User: The target is a DUF427 domain-containing protein from an unclassified Salinisphaera: MPDAELQVDQTLTDTGRITLSPIAAVIHVQCGGEAIARSEQALELRETGYPPVIYVPIADVQPGVLGHNPATSHCPFKGDARYYDVTVGEQALPNAAWHYPDPRPELAAIANCVAFYPDPIVIWRE

The starting design is a 71-residue minibinder: GSSSWRYATINFSPAESEEEAERQYEEGKKQLEEIVKEMSPEMAEAYRRMFERVKEELLHGGYLELPYEVN

Folding the sequences together gives this model.
């Protein structure tokens, strides 16, 4: 069916409050000219009241960048978040990234992804 | 004296009005500032950014747990 092939549902999840969709672009995450991540498999999470958030597979993050930070948070819609310090080049950024390792079932696709706070981290699409 | 790491929790209940959301936000912000007041400027700013990032979600019944040094 030609119409079925042209109508690809890009949304992986839509809870009303949250949508999660693949990004059809290469995502770069950088700080001070140093690469943090490059991914063709990033996801965009949209949530009511927030700007979009880009989630990048942890496997696409440069080794040694993510360091443990003891903070945690609980979101009733996503689950428990873990936080990370980011170290890249000469930059040391406390609590600059987060991850939901055991998210609510409807958001399972971000279980192995990490998101970054912008500034000074720069996130851009190729 | 001595110091040890403890965790402080900022809890929220689901807010059923904008007025209640504003009260919880302001109270949560006060608690955050007390927790971070003796942290380095870089760490305090990082946790302020975290709080602002998650505040709307928290107003539906979430929480933050931050390291807190007890003297």
């Amino acid at each position: 069916m030609p119409d079925a092939e042209l109508q690809v549902d890009q949304t992986l999840t839509d809870t009303g409050r949250i949508t999660l969709s693949p990004i059809a672009a290469v995502i770069h995450v950088q700080c001070g000219g140093e690469a943090i991540a490059r991914s063709e498999q990033a996801l965009e999470l949209r949530e009511t009241g927030y700007p979009p958030v880009i989630y990048v597979p942890i496997a696409d993050v440069q080794p040694g960048v993510l360091g443990h930070n003891p903070a945690t948070s609980h979101c009733p819609f996503k689950g428990d978040a873990r936080y990370y310090d980011v170290t890249v080049g000469e930059q040391a950024l406390p609590n600059a990234a987060w991850h939901y390792p055991d998210p609510r079932p409807e958001l399972a696709a971000i279980a192995n992804c990490v998101a970054f706070y912008p500034d000074p981290i720069v996130i851009w699409r190729e | 004296g001595s110091s040890s790491w403890r965790y402080a929790t900022i809890n929220f209940s689901p807010a059923e009005s904008e007025e209640e959301a504003e009260r919880q936000y302001e109270e949560g912000k006060k608690q955050l500032e007390e927790i971070v007041k003796e942290m380095s400027p870089e760490m305090a700013e990082a946790y302020r950014r975290m709080f602002e990032r998650v505040k709307e979600e928290l107003l539906h019944g979430g929480y933050l747990e931050l390291p807190y040094e007890v003297n």

Where do they meet?

Reply: Nothing here has been made or tested; all structures and binding effects are predictions. The binder's second helix lies across target Tyr50, Ala71, Tyr83, Pro94 and Tyr117, reaching Phe77 and Lys78 near its end. Its second strand pairs with the target's backbone at Thr72 and His74. Each round edits the best design so far, called the reference.

User: The first round is Met50Tyr. Binder Met50, in the second helix, rests against target Ala71 and Tyr83. Say whether the edit raises binding.

Reply: It doesn't; predicted binding falls sharply. The variant has no reliable placement on the target. A rigid aromatic ring may be too bulky for a space that flexible methionine fits.

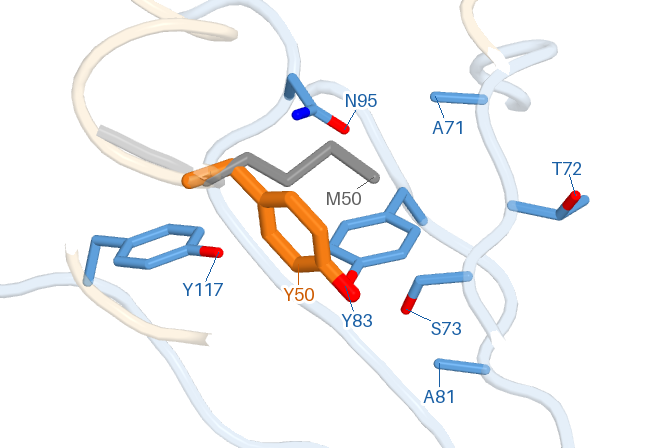
Met50Tyr laid onto the reference pose, with the old side chain gray, the new one orange and target residues, including Ala71 and Tyr83, blue. Dashes in these pictures mark polar contacts in a single prediction; the text counts only contacts that most of the models share.

User: Binder Glu57, in the same helix, forms a salt bridge with target Lys78, touches Tyr50, Cys75 and the like-charged Glu47, and hydrogen-bonds to Tyr50 through its backbone. How does Glu57Pro change affinity?

Reply: It probably lowers it greatly, and no dependable pose emerges. Proline removes the charge that pairs with target Lys78 and tends to disrupt helices, so either could be responsible.

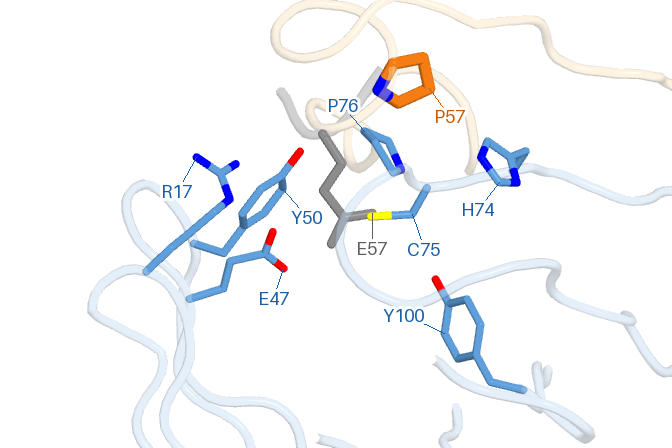
Glu57Pro laid onto the reference pose, near target Glu47, Tyr50 and Cys75.

User: Binder Lys55, also in that helix, only grazes target Tyr50. Does Lys55Ile compromise binding relative to the reference?

Reply: No, it's a large predicted improvement, and this variant becomes the reference. Isoleucine grazes target Tyr50 too, so the contacts don't explain the gain. It may help the binder's own packing.

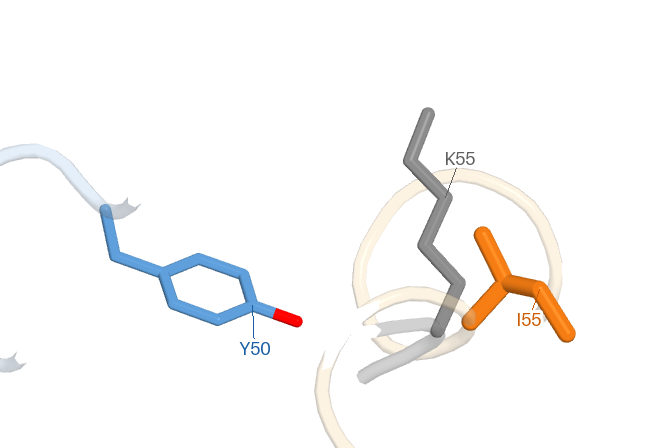
Lys55Ile beside target Tyr50.

User: Binder Gly61, in the loop after the helix, lightly touches target His74 and Pro76. In short, what is the expected effect of Gly61Ala?

Reply: It is expected to diminish binding severely. The variant cannot be placed with confidence. Glycine allows backbone angles that alanine disfavors, and this turn may need them.

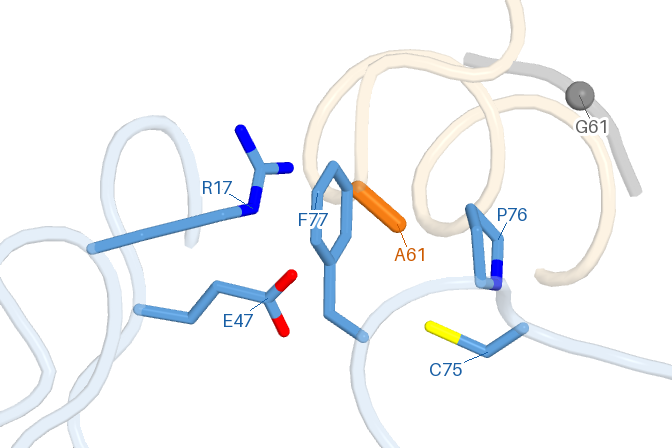
Gly61Ala laid onto the reference pose, near target Cys75, Pro76 and Phe77.

User: Binder Met43, early in the second helix, leans on target Pro94. Does Met43Trp weaken binding?

Reply: No, predicted binding looks unaffected, and the reference stays. Tryptophan also leans on Pro94, while elsewhere binder Glu56 gains a salt bridge to target Arg17. This end of the site seems to accept extra bulk without rewarding it.

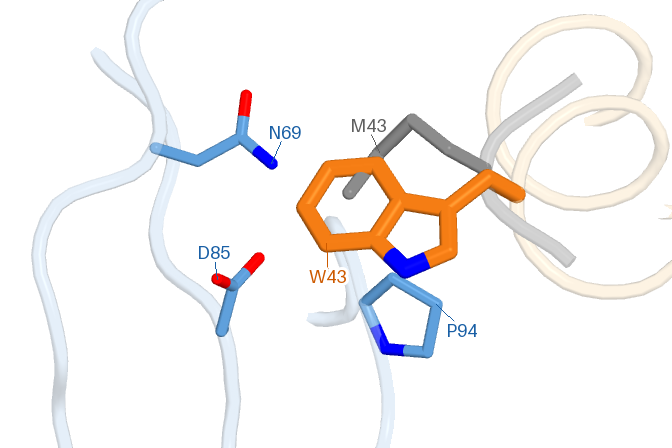
Met43Trp with target Asn69, Asp85 and Pro94.

User: Back to binder Ile55 and its slight contact with target Tyr50. How does Ile55Met fare compared with the reference?

Reply: It fares far worse in the predictions. Methionine keeps no consistent contact with the target. Since both lysine and methionine trail isoleucine, a compact, branched shape may matter more here than hydrophobicity alone.

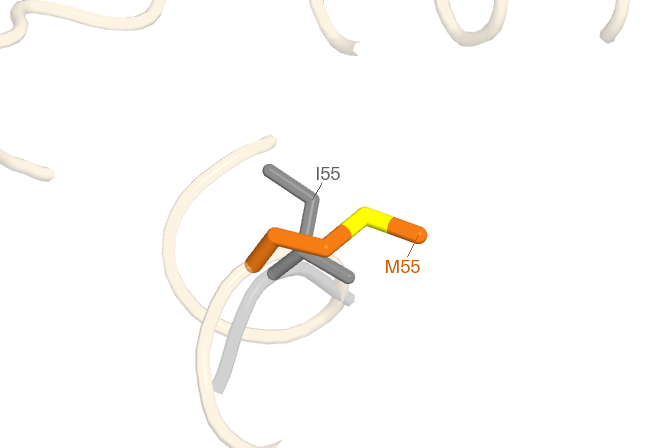
Ile55Met, with no target residue near enough to draw.

User: Binder Gly62, in the loop, brushes target His74 and Pro76. Say whether Gly62Ala raises binding.

Reply: It doesn't; it lowers computed binding steeply and leaves the pose uncertain. As at the neighboring glycine, an added methyl group may strain or crowd the turn leading into the second strand.

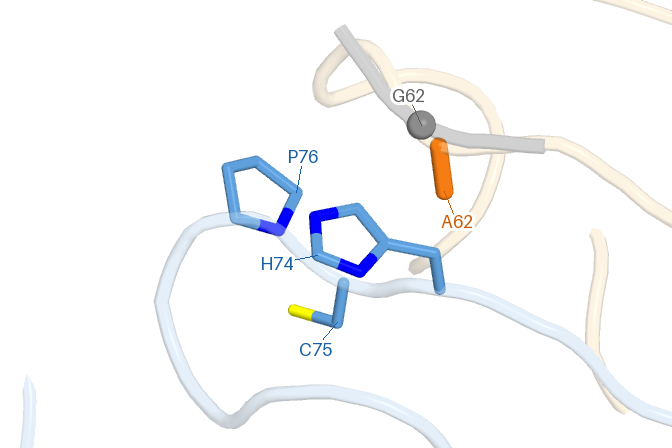
Gly62Ala with target His74, Cys75 and Pro76.

User: Binder Leu58, late in the second helix, just reaches target His74. How does Leu58Phe change affinity?

Reply: It probably lowers it a great deal. The ring settles against target Ser73 and Cys75, and binder Glu65 gains a hydrogen bond to target Thr72, but binder Tyr47 loses its packing against target Asn69. The larger side chain may shift the helix, making local contacts at the expense of the overall fit.

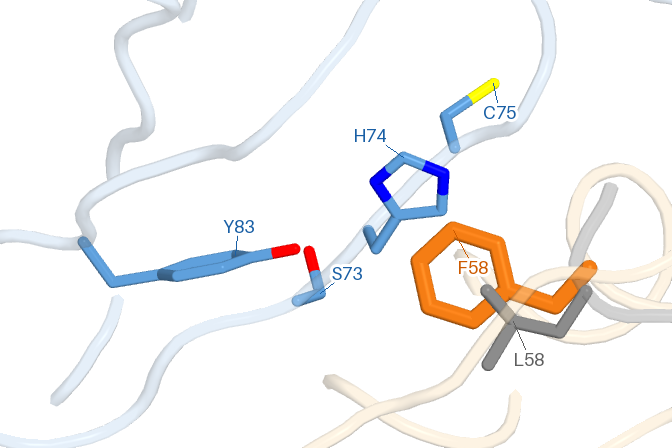
Leu58Phe with target Ser73, His74, Cys75 and Tyr83.

User: Binder Met50 sits against target Ala71 and Tyr83. Does Met50Ile compromise binding?

Reply: Yes, heavily, according to the prediction. Isoleucine keeps target Tyr83 but trades Ala71 for Asn95. Binder Tyr47 loses its hydrogen bond and packing with target Asn69, while binder Arg53 picks up target Trp98. With tyrosine also disfavored, this spot seems to suit methionine's slender, unbranched chain.

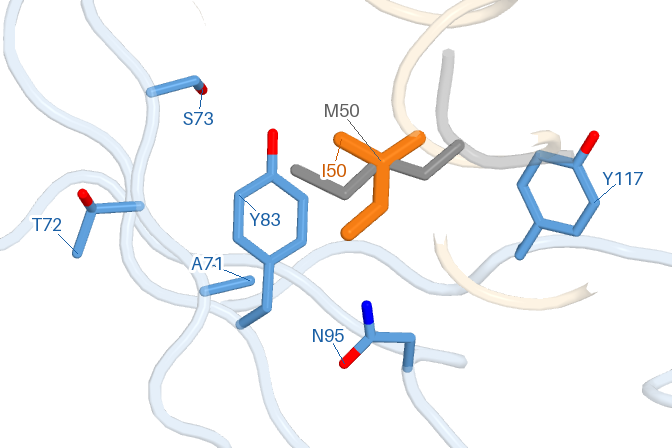
Met50Ile with target Ala71, Tyr83 and Asn95.

User: Binder His60, at the end of the helix, lies against target Phe77. Briefly, what is the expected effect of His60Trp?

Reply: It is expected to diminish binding. Tryptophan still meets Phe77, and binder Arg49 gains a hydrogen bond to the backbone of target Asp119. Those contacts don't account for the decline, though the double ring may fit less comfortably.

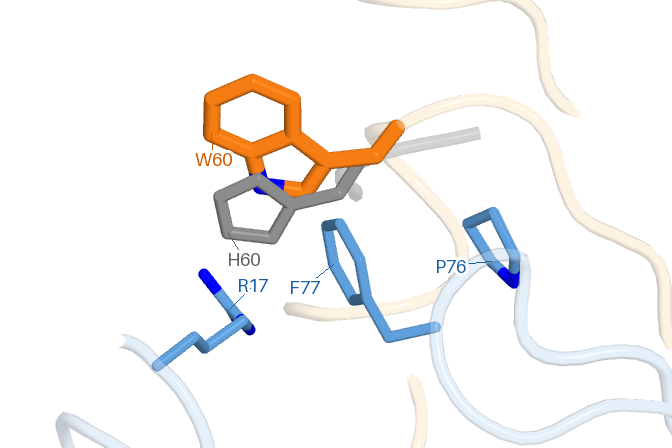
His60Trp with target Arg17, Pro76 and Phe77.

User: Binder Glu57 pairs with target Lys78 and touches Glu47, Tyr50 and Cys75. Does Glu57Ala weaken binding?

Reply: Yes, modelled binding is much weaker, with no trustworthy pose. Alanine suits helices, so helix disruption alone is unlikely to explain both losses at this position. The glutamate's salt bridge and packing probably outweigh any repulsion from target Glu47.

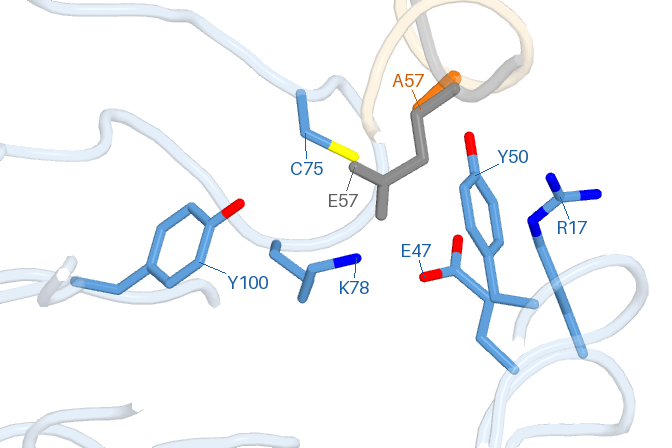
Glu57Ala with target Glu47, Tyr50, Cys75 and Lys78.

User: Binder Val54, in the second helix, makes glancing contact with target Tyr50, Tyr83 and Tyr117. How does Val54Ile fare against the reference?

Reply: It is predicted to fare better and becomes the reference, retaining Ile55. Isoleucine skims the same tyrosines plus target Ser73, and binder Glu56 gains a salt bridge to target Arg17. That bridge also appears with Met43Trp without benefit, so the likelier explanation is that the extra carbon fills a little space beside the aromatic rings.

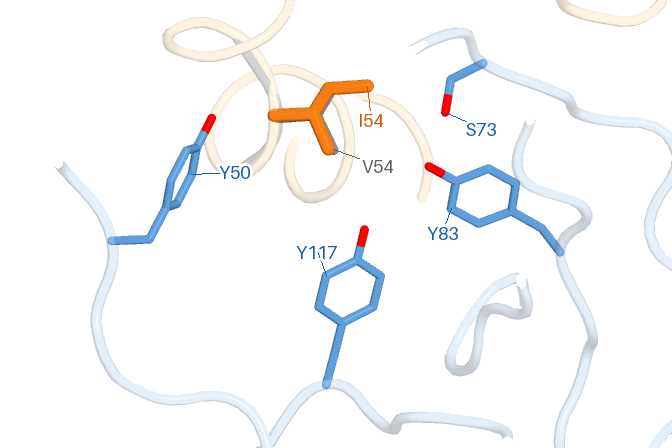
Val54Ile with target Tyr50, Ser73, Tyr83 and Tyr117.

User: Binder His60 still rests on target Phe77. Say whether His60Gln raises binding.

Reply: It doesn't; predicted binding drops a long way. Glutamine keeps the Phe77 contact, but binder Arg49 and Arg53 lose their hydrogen bonds to target Pro94 and Tyr50, and binder Glu56 loses its bridge to target Arg17. Histidine's small, flat ring may seat the helix in a way that neither glutamine nor tryptophan matches.

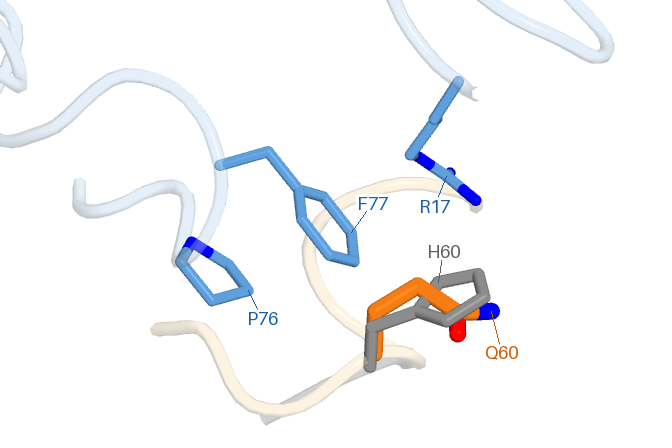
His60Gln with target Arg17, Pro76 and Phe77.

User: Binder Glu56, on the helix, bridges to target Arg17 and meets target Tyr50 through packing and a backbone hydrogen bond. How does Glu56His change affinity?

Reply: It probably lowers it. Histidine keeps both Tyr50 interactions but gives up the salt bridge. The hydrogen bonds from binder Arg49 and Arg53 also go, as does binder Glu57's packing against target Glu47. A mostly neutral ring is presumably a poorer partner for arginine than a carboxylate is.

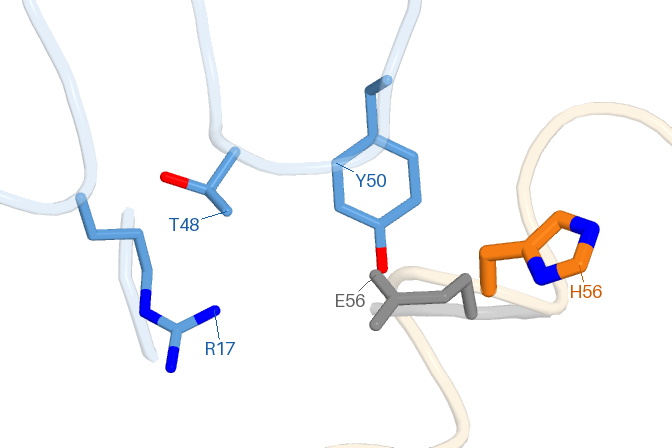
Glu56His with target Arg17, Thr48 and Tyr50.

User: This round repeats His60Trp, now on the reference carrying Ile54, where the binder's histidine touches target Phe77. Does it compromise binding?

Reply: Yes, it is again predicted to do so. Tryptophan now touches target Arg17 as well as Phe77, and binder Glu56 loses its bridge to that arginine. Binder Arg49 swaps its hydrogen bond from target Pro94 to Asp119, and binder Arg53 loses its bond to target Tyr50. A decline on both backgrounds suggests the ring is too large here.

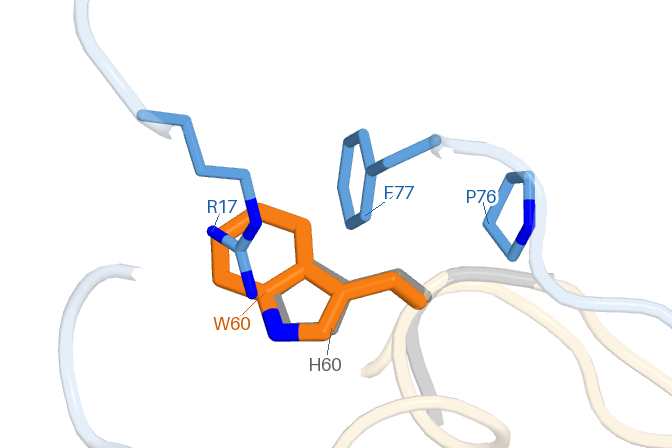
His60Trp beside target Arg17, Pro76 and Phe77.

User: Binder Met43 contacts target Pro94. What effect on binding is expected from Met43Ile?

Reply: Essentially none is expected, so methionine stays. Isoleucine keeps the contact, while binder Arg49 moves its hydrogen bond from the backbone of target Pro94 to that of Asp119. Hydrophobic side chains of quite different shapes seem able to cover this proline.

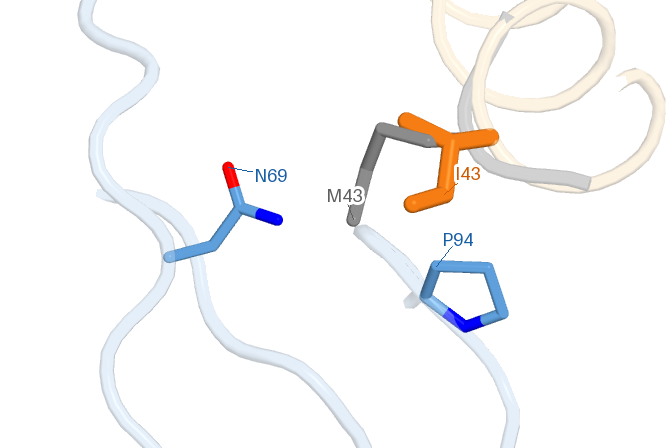
Met43Ile with target Asn69 and Pro94.

User: Binder Tyr63, in the second strand, lies against target His74, pairs with its backbone and hydrogen-bonds to target Asp80. Does Tyr63Phe weaken binding?

Reply: No, computed binding looks about the same, and the reference is kept. Phenylalanine preserves both His74 interactions but loses the bond to Asp80, and binder Arg49 again switches from target Pro94 to Asp119. The hydroxyl appears dispensable.

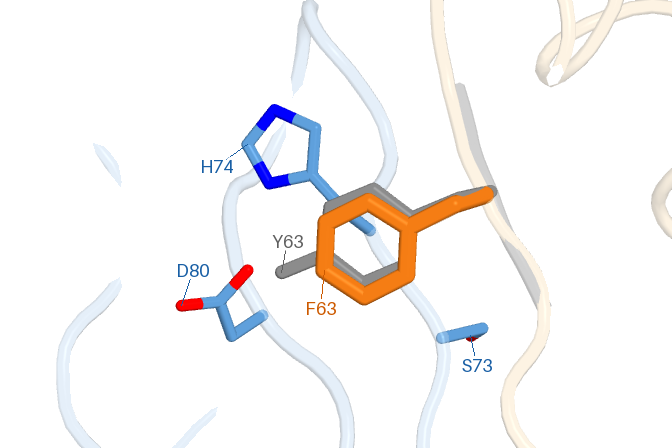
Tyr63Phe with target Ser73, His74 and Asp80.

User: Which design is best overall?

Reply: The one carrying Lys55Ile and Val54Ile: GSSSWRYATINFSPAESEEEAERQYEEGKKQLEEIVKEMSPEMAEAYRRMFERIIEELLHGGYLELPYEVN

It is predicted to bind far better than the starting design, and its modelled interface is confident.

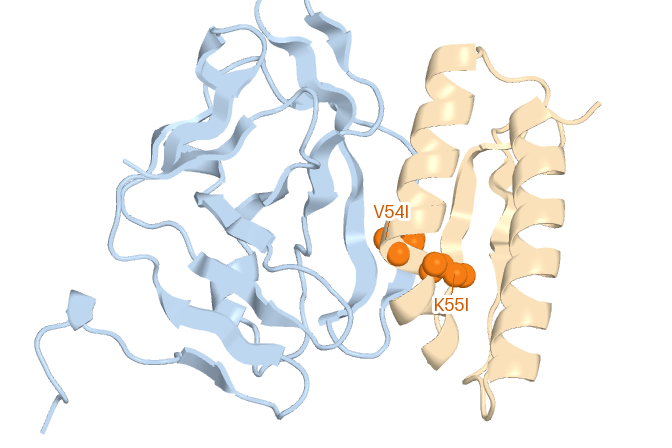
The whole final complex, with the target pale blue, the binder pale orange and the side chains from Val54Ile and Lys55Ile as orange spheres.

User: What does this target want from a binder?

Reply: The predictions favor a helix laid across the target's tyrosine-rich surface, with a strand pairing through binder positions 63 and 65 to target His74 and Thr72. On the helix, they favor flexible Met50 against target Ala71 and Tyr83, acidic Glu56 and Glu57 facing target Arg17 and Lys78, and the small ring of His60 on target Phe77. Binder Tyr47, Arg49 and Arg53 also make contacts, though no edit probes them directly.

Isoleucine is favored at binder positions 54 and 55, even though both touch the target only lightly. Position 43 accepts methionine, tryptophan or isoleucine, and position 63 accepts tyrosine or phenylalanine.

The predictions argue against putting alanine in place of the binder's loop glycines 61 and 62, removing either acid at 56 or 57, or replacing His60 with glutamine or tryptophan. They also disfavor a ring or branch at 50, methionine at 55, and phenylalanine at 58, where closer local contact comes with much weaker predicted binding.